Mutating a minibinder against a phage head-tail connector protein

The target was a phage gp6-like head-tail connector protein from Brevundimonas, possibly a single domain of it. Its site combined helical surface with neighbouring loops, and the binder had 94 residues.

Target sequence: MAVLVVTAPEPLVTLEEAKAHLRVLDTAEDGLITGYIAAASASIDGPWGWLGQCIGLQIVEVRSNTFSGIGRLPIGPLISAASLKYVDAVGAEMTLPEGEYILSEEGLSLPSSAAWPRLRGDANGVRLQYRAGFPEVPAPIKQAVLLMVGQWFRTRADAAPGANPATMPNGARALLSPYWLRRV

Starting binder: DIFTLTIRKGNFLVIAVYVAKDNTLVIVVFKRKDDDQEPELLLVLKIKGNVEVEELDDGDNTVEFEVTVIDKKTGKEKVFTLEVDLKNLKFKRR

Co-folded model of the target and the binder:
């Protein structure tokens, strides 16, 4: 089930936090440091990140041909539903009110013997948006981002032919490992 | 303004971040053999300039970006292609 980020998260650490970690007092490198923060955050956060989960608070969208086709959510941790929309039998886009469905990590369900609305049957005619992530970025994840930014800041590879690759900083893998949700 | 482009190409994750305030482009490349493997950081690049980035998908192991850089002193634009070779962990600009 494909996942789309509708509302992107904030980067996982602030510029001020990174500058404190780097012991940088002036503003000359603010753009570079900001770029490193964003790159490190994007590498681990959300559907494209390698941890397999949302870290920063964000809204993601999943789509299906049917309501029952939205099963186990492809990415979490789930916070709350944001919206559930569908194309009804006559082709109108409708919103199903939050009180008329239940959302869990296992997907959509009905609160009793109620029935799902009739659909026209369009491909991806059912669209669920939900809030996912951690209320606060866990301290080990913030530290791992800071280690990556620090390593990149010190090694400073330029866009020149044959530049040597940067390496993952010591300890970053260990800090991130508990949050890595492997697909099995 | 911060513009982020994330490209998944086979086992590679390419992240391009443009920081408009400082005219800085950062490109980071990761490789993950499969979903049960820890990703491997392969490459970190920085480029100064006002950048317009377009992915050109001309090869199985290559990502290309069209980069426009404005010289602060003259205001002149330079346009070049930055080619990232994912197999050989190299890049070139032309």
């Amino acid at each position: 089930m494909a996942v789309l980020v509708v509302t992107a998260p904030e980067p996982l650490v602030t510029l001020e936090e990174a500058k404190a970690h780097l012991r940088v007092l002036d503003t000359a490198e603010d753009g570079l440091i900001t770029g490193y923060i964003a790159a490190a955050s994007a590498s681990i956060d959300g559907p494209w990140g390698w941890l397999g989960q949302c870290i920063g608070l964000q809204i993601v969208e999943v789509r299906s041909n049917t309501f029952s086709g939205i099963g186990r959510l492809p990415i979490g941790p789930l916070i709350s539903a944001a919206s559930l929309k569908y194309v009804d039998a006559v082709g109108a886009e409708m919103t199903l009110p939050e009180g008329e469905y239940i959302l869990s990590e296992e997907g959509l369900s009905l609160p009793s013997s109620a029935a799902w609305p009739r659909l026209r049957g369009d491909a991806n005619g059912v669209r669920l948006q939900y809030r996912a992530g951690f209320p606060e970025v866990p301290a080990p994840i913030k530290q791992a981002v800071l280690l990556m930014v620090g390593q990149w800041f010190r090694t400073r590879a330029d866009a020149a032919p044959g530049a040597n690759p940067a390496t993952m900083p010591n300890g970053a893998r260990a800090l991130l490992s508990p949050y890595w949700l492997r697909r099995v | 303004d911060i513009f982020t482009l994330t490209i998944r190409k086979g086992n590679f994750l390419v992240i391009a971040v443009y920081v408009a305030k400082d005219n800085t482009l950062v490109i980071v490349v990761f490789k993950r053999k499969d979903d049960d493997q820890e990703p491997e950081l392969l490459l970190v690049l920085k480029i100064k300039g006002n950048v317009e980035v377009e992915e050109l998908d001309d090869g199985d192991n290559t990502v290309e970006f069209e980069v426009t850089v404005i010289d602060k002193k003259t205001g002149k634009e330079k346009v070049f292609t930055l080619e990232v070779d994912l197999k050989n962990l190299k890049f070139k600009r032309r």

At the start, the binder's Ile15, Val17, Val26 and Val28 covered the target's helix from Gly35 to Ser43, while its fourth strand ran past the target's Trp152 and the loop around Ala166. All structures and binding outcomes here were computed, and none was measured. Each mutant was made from the template, the best binder so far, and compared with it.

The first mutant combined V19S and L41M. Binder Val19 had rested on the target's Thr34, and Leu41 on its Trp152, Ala166 and Thr167. The modelled interface deteriorated. Methionine kept those partners and added Met168, but serine made no steady contact. Losing the nonpolar patch on Thr34 may have been the cost, though neither mutation was tested alone.

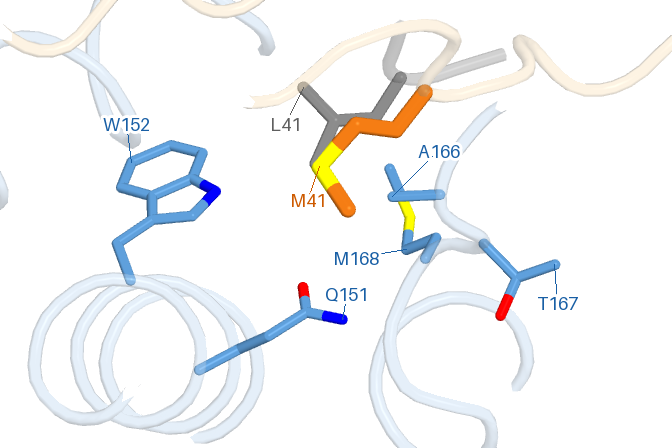
L41M near Trp152, Ala166, Thr167 and Met168, with the old side chain gray, the new one orange and target residues blue. Only one of the repeated predictions is pictured each time, with dashes for its possible hydrogen bonds; some don't hold up in repeat predictions, and the text doesn't count them.

L42I altered a leucine that only grazed the target's Pro165 and Ala166. Predicted binding was essentially unchanged, and the template stayed. Ile42 formed a backbone hydrogen bond with Ala166, which evidently brought little net benefit.

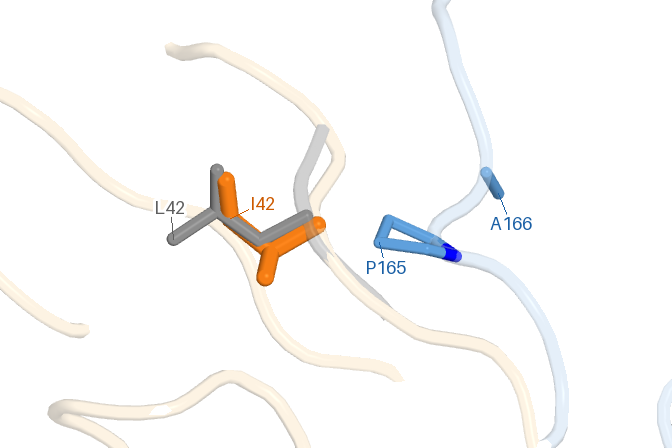
L42I beside the target's Pro165 and Ala166.

L42Q put a polar amide in place of the same lightly engaged leucine. This was predicted to strengthen binding, and the mutant became the template. Gln42 settled against the target's Pro165 and binder Leu13 reached its Ser43, although Arg32 lost a hydrogen bond to the target's Trp50 backbone. Glutamine may suit a partly exposed loop better than either branched hydrocarbon.

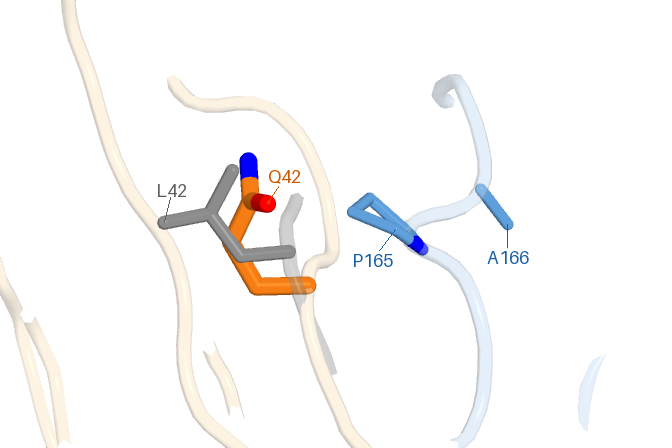
L42Q beside the target's Pro165 and Ala166.

E38L and F91I came together. Glu38 had touched the target's Trp50 and formed a salt bridge with its Arg173, while Phe91 lay against its Ala159. The mutant was predicted to bind worse. Leu38 met Arg173, Leu176 and Trp180 but could not pair with a charge, Ile91 had no lasting contact, and binder Val44 left Trp152. Any of these losses could have contributed.

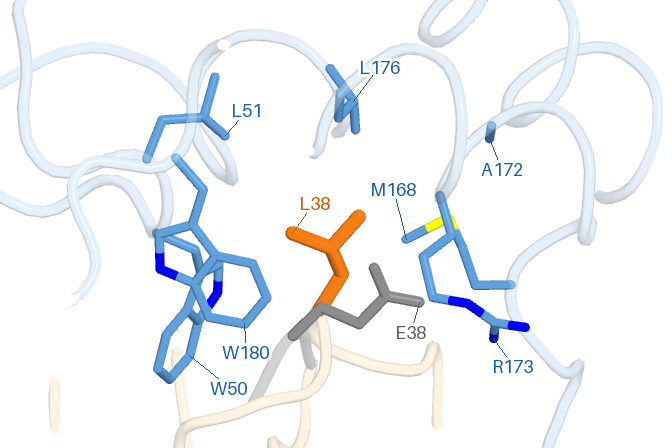
E38L among the target's Trp50, Arg173, Leu176 and Trp180.

V44T introduced a hydroxyl where valine nestled against the target's Tyr36 and Trp152. By the model, the mutant was far less likely to bind. Thr44 merely brushed Tyr36 and target residues 157 to 159. Threonine is nearly valine's shape, so polarity beside the aromatic rings was the likely problem.

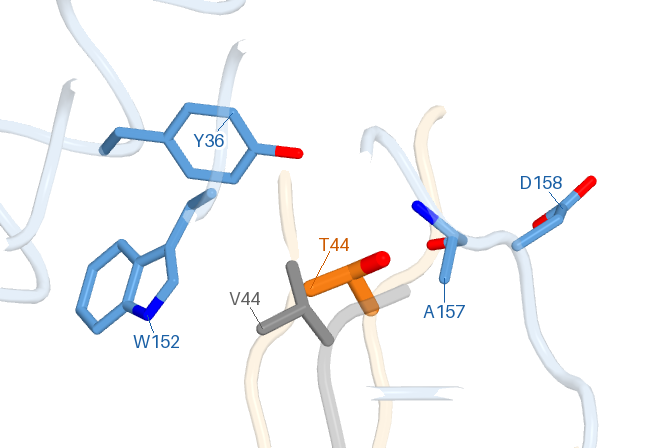
V44T near the target's Tyr36, Trp152, Ala157 and Asp158.

The next mutant carried D22H and E40W. Asp22 had hydrogen-bonded to the target's Gly31 backbone, and Glu40 had scarcely reached its Met168. The modelled interface was about as good as before, so neither was kept. The binder shifted, with His22 against Asp30 and Gly31, Trp40 against Pro165, and Asp36 in a salt bridge with Arg173. Binder Pro39, Val44 and Lys46 lost contacts, perhaps cancelling the gains.

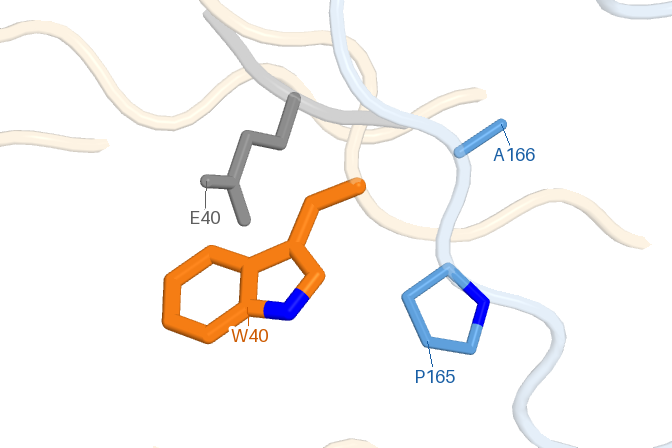
E40W near the target's Pro165 and Ala166, with the old binder laid onto the new pose.

Q37S shortened a glutamine in marginal contact with the target's Trp180. It was predicted to weaken binding. Serine touched Trp180 just as faintly, leaving the result unexplained by contacts.

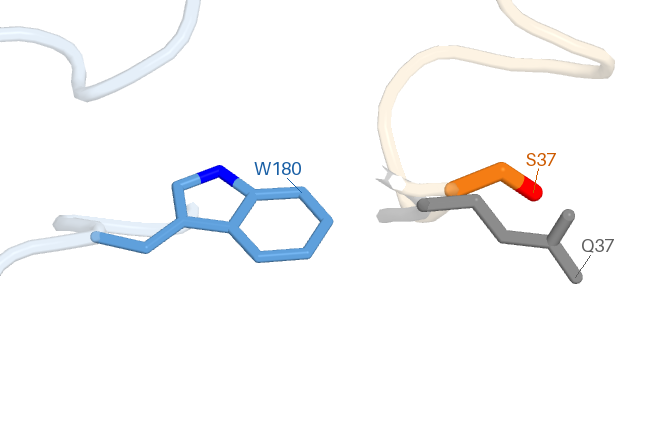
Q37S beside the target's Trp180.

D36P replaced an aspartate that skimmed the target's Trp180 and Arg182. The modelled interface deteriorated. Pro36 lay loosely near Met168 and Arg173, and the binder moved. Its Pro39 traded Trp50 for Trp152, its Val44 traded Trp152 for Leu32, and its Gln42 hydrogen-bonded to Tyr36. Proline's rigid backbone may have strained the start of the strand.

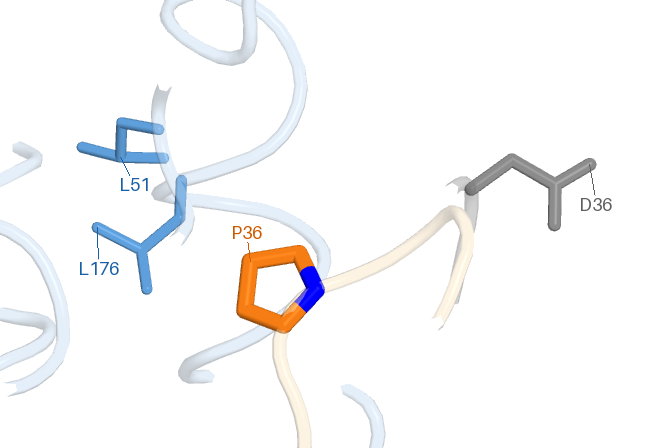
D36P near the target's Leu51 and Leu176, with the old binder laid onto the new pose.

V44A trimmed the valine lying against the target's Tyr36 and Trp152. Predicted binding weakened sharply. Ala44 contacted only Ala157, and binder Val28 also lost Trp152. Taken with V44T, this suggested that the position needed both bulk and nonpolar character.

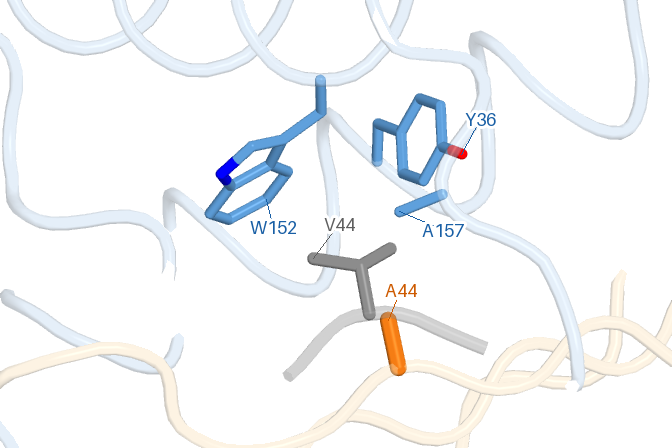
V44A near the target's Tyr36, Trp152 and Ala157.

E40I and L41I changed adjacent residues, a glutamate hardly touching the target's Met168 and a leucine resting on its Trp152. The mutant was predicted to bind far better and became the template. The pose shifted, and Ile40 made a backbone hydrogen bond with Ala166, while Ile41 only skirted the loop. Binder Asp35 gained a backbone hydrogen bond to Trp50, and Asp36 a salt bridge with Arg173. Pro39 now sat against Trp152, Gln42 made several hydrogen bonds, and Val44 left Tyr36. Isoleucine favors an extended backbone, which may have aligned the strand with the target's loop, but the credit belonged to the pair.

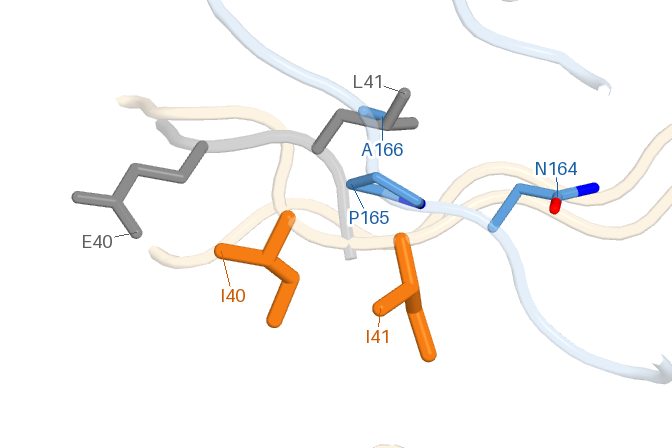
E40I and L41I along the target's Asn164, Pro165 and Ala166, with the old binder laid onto the new pose.

E38P replaced a glutamate that by now only grazed the target's Arg173. The modelled interface deteriorated badly. Pro38 reached Met168, but binder Asp35 lost its hydrogen bond to Trp50, and Gln37 lost hold of Ser43 and Trp50. Proline probably distorted the backbone that positioned these neighbours.

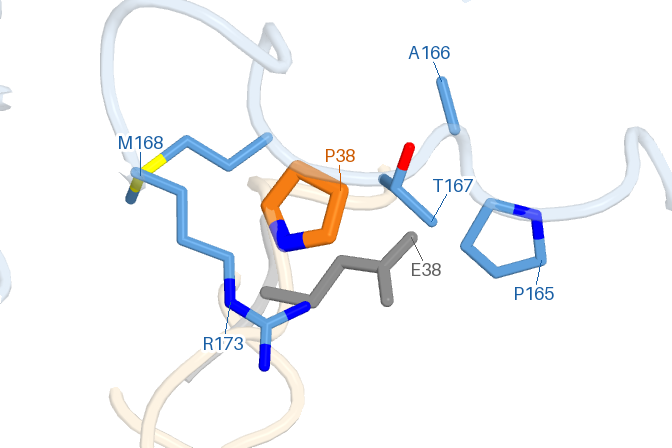
E38P near the target's Met168 and Arg173.

D35N and Q42N were tried together. Asp35 had engaged the target's Trp50 and Trp180. Gln42 had hydrogen-bonded to its Tyr36 and to the backbones of Trp152, Asn164 and Pro165. The mutant was less likely to bind, by the model. Asn35 kept its contacts, whereas Asn42 lost the Pro165 bond and the packing against Asn164 and Ala166. Shorter reach at 42 was a plausible cause, though the lost charge at 35 could also have mattered.

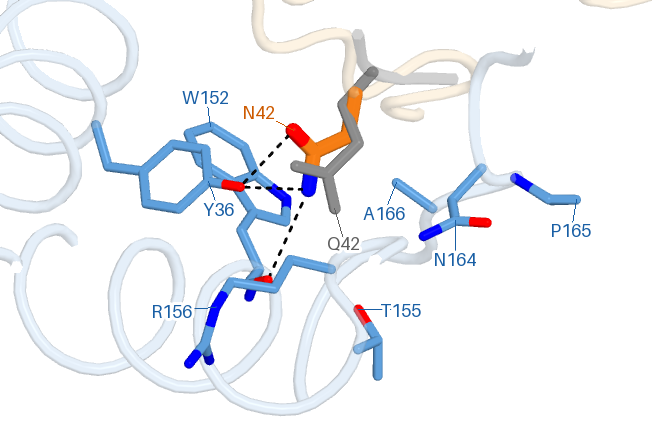
Q42N among the target's Tyr36, Trp152, Asn164, Pro165 and Ala166.

Another mutant paired V28F with E38P. Val28 had fitted against the target's Ala39 and Trp152, and Glu38 had lightly touched its Arg173. It was predicted to bind far worse. Phe28 added Tyr36 and Pro38 met Met168, but the binder shifted, pulling its Thr6, Val17 and Val19 off Trp48, Ala38 and Thr34. Since E38P was already damaging alone, phenylalanine's share was unclear from this mutant.

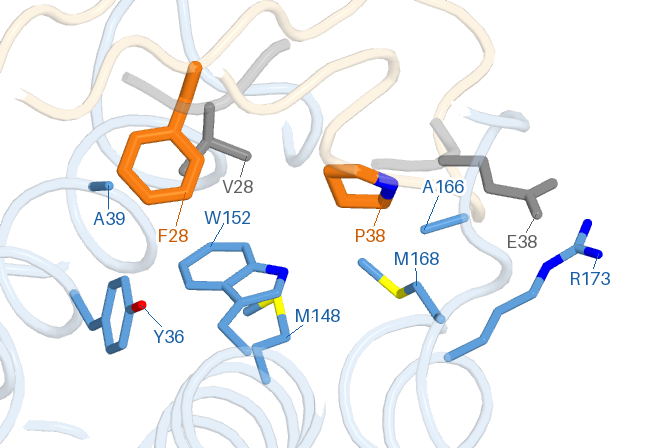
V28F and E38P with the target's Tyr36, Ala39, Trp152, Met168 and Arg173.

D36P and E38P replaced both acids near the target's Arg173, the salt-bridged Asp36 and the loosely placed Glu38. Modelled binding weakened greatly. Pro36 touched Trp50 and Leu176 and made a backbone hydrogen bond to Arg173, while Pro38 touched Thr167 and Met168. Binder Asp35 took over the salt bridge, but its bond to Trp50 and that of Gln37 to Ser43 disappeared again, consistent with a distorted backbone.

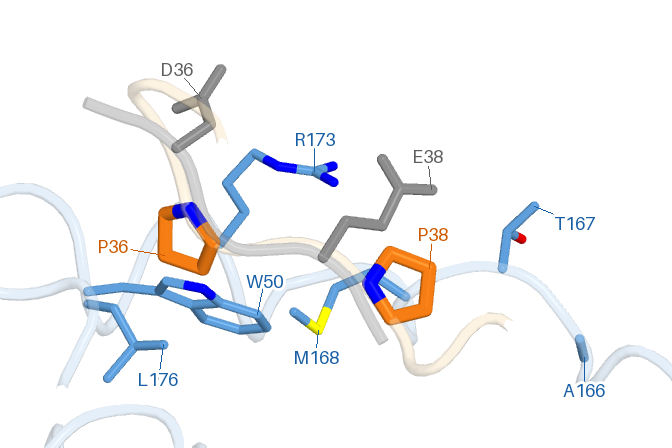
D36P and E38P near the target's Trp50, Met168, Arg173 and Leu176, with the old binder laid onto the new pose.

V28F alone enlarged the valine facing the target's Ala39 and Trp152. The model made this mutant much less likely to bind. The ring kept both partners and added Tyr36, but binder Gln42 lost its bonds to the Trp152 and Pro165 backbones, and Pro39 left Ala166. The added bulk probably pushed the neighbouring strand out of place.

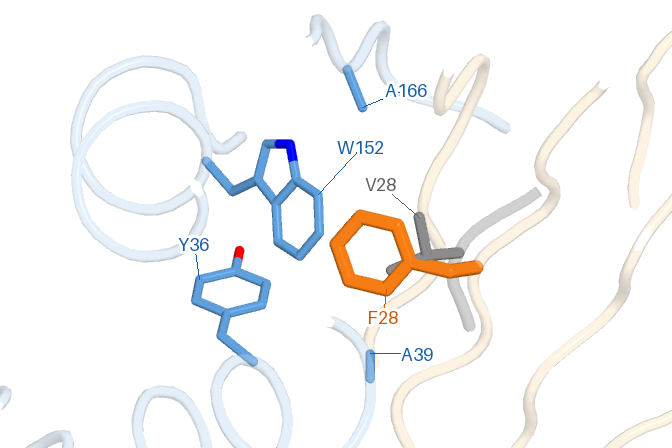
V28F among the target's Tyr36, Ala39, Trp152 and Ala166.

F30L removed an aromatic ring lying against the target's Ser43 and Trp152. It was predicted to weaken binding. Leucine hardly reached either, and the backbone hydrogen bonds from binder Asp35 and Ile40 were lost. The larger ring apparently filled a gap and steadied the surrounding contacts.

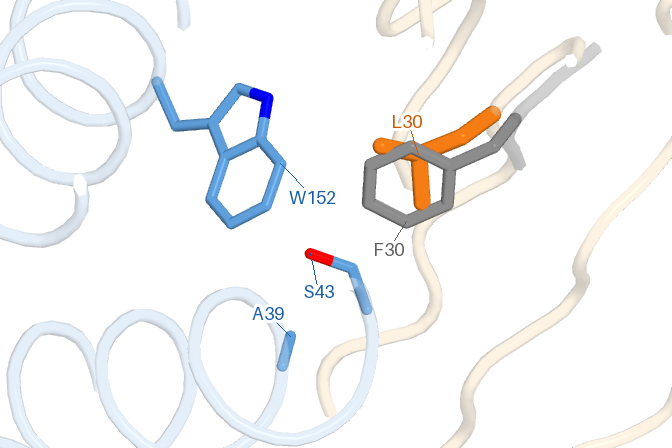
F30L near the target's Ala39, Ser43 and Trp152.

T4F was combined with P39M. Thr4 had brushed the target's Ala38 and Ala42, while Pro39 sat among its Trp152, Ala166, Thr167 and Met168. The modelled interface deteriorated. Phe4 leaned on Ala42, and Met39 kept Trp152 and made a backbone bond to Ala166, but binder Asp35 and Ile40 lost their backbone bonds. Proline's compact ring may have fitted better, although the two effects were not separated.

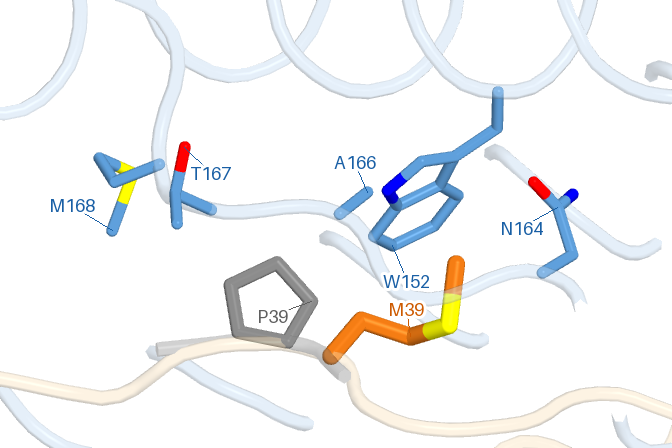
P39M among the target's Trp152, Ala166, Thr167 and Met168.

I41L and L43K altered an isoleucine skimming target residues 164 to 166 and a leucine against the target's Gly162. Predicted binding held about level, and the template stayed. Neither new residue made steady contact. Binder Ile40 and Gln42 lost their backbone bonds to the loop, perhaps offset by new hydrogen bonds from Arg32 and Gln37 to the target's Ser43.

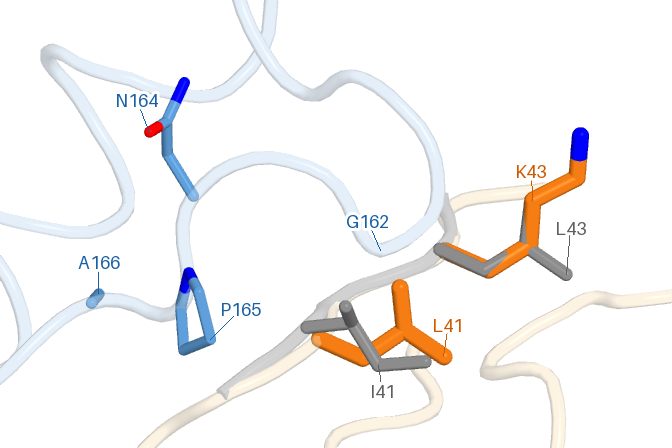
I41L and L43K near the target's Gly162, Asn164, Pro165 and Ala166.

The best design carried E40I, L41I and L42Q. It was predicted to bind far better than the starting binder, with a confidently modelled interface.

Final binder: DIFTLTIRKGNFLVIAVYVAKDNTLVIVVFKRKDDDQEPIIQLVLKIKGNVEVEELDDGDNTVEFEVTVIDKKTGKEKVFTLEVDLKNLKFKRR

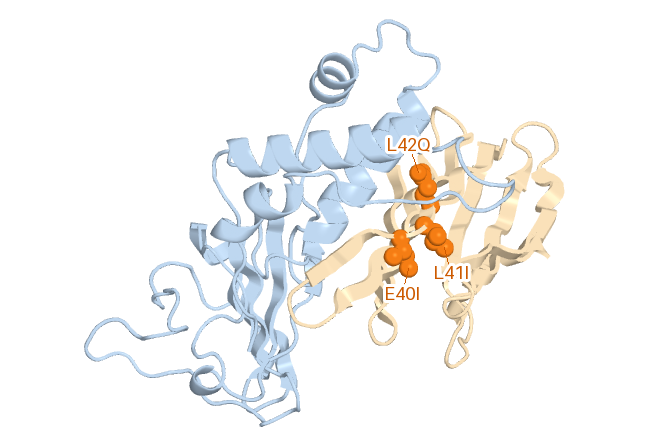
The final complex, with the target pale blue, the binder pale orange and the side chains that differ from the start as orange spheres.

Overall, the predictions favored nonpolar side chains of well-matched size over the target's helix and Trp152. That meant a compact valine at binder position 28, the larger phenylalanine at 30 and, less certainly, proline at 39. Valine at 44 beat both a smaller and a more polar residue, although those tests preceded its move toward the target's Leu32.

Along the target's loop from Asn164 to Ala166, the predictions favored isoleucines at binder positions 40 and 41 as a pair, with a glutamine at 42 long enough to hydrogen-bond to both that loop and Tyr36. Positions 41 and 43 appeared fairly tolerant. They also favored keeping binder Asp35, Asp36 and Gln37 placed for polar contacts with the target's Trp50, Arg173 and Ser43, and avoiding proline at 36 or 38, extra bulk at 28, and new contacts made at the expense of that hydrogen-bond network.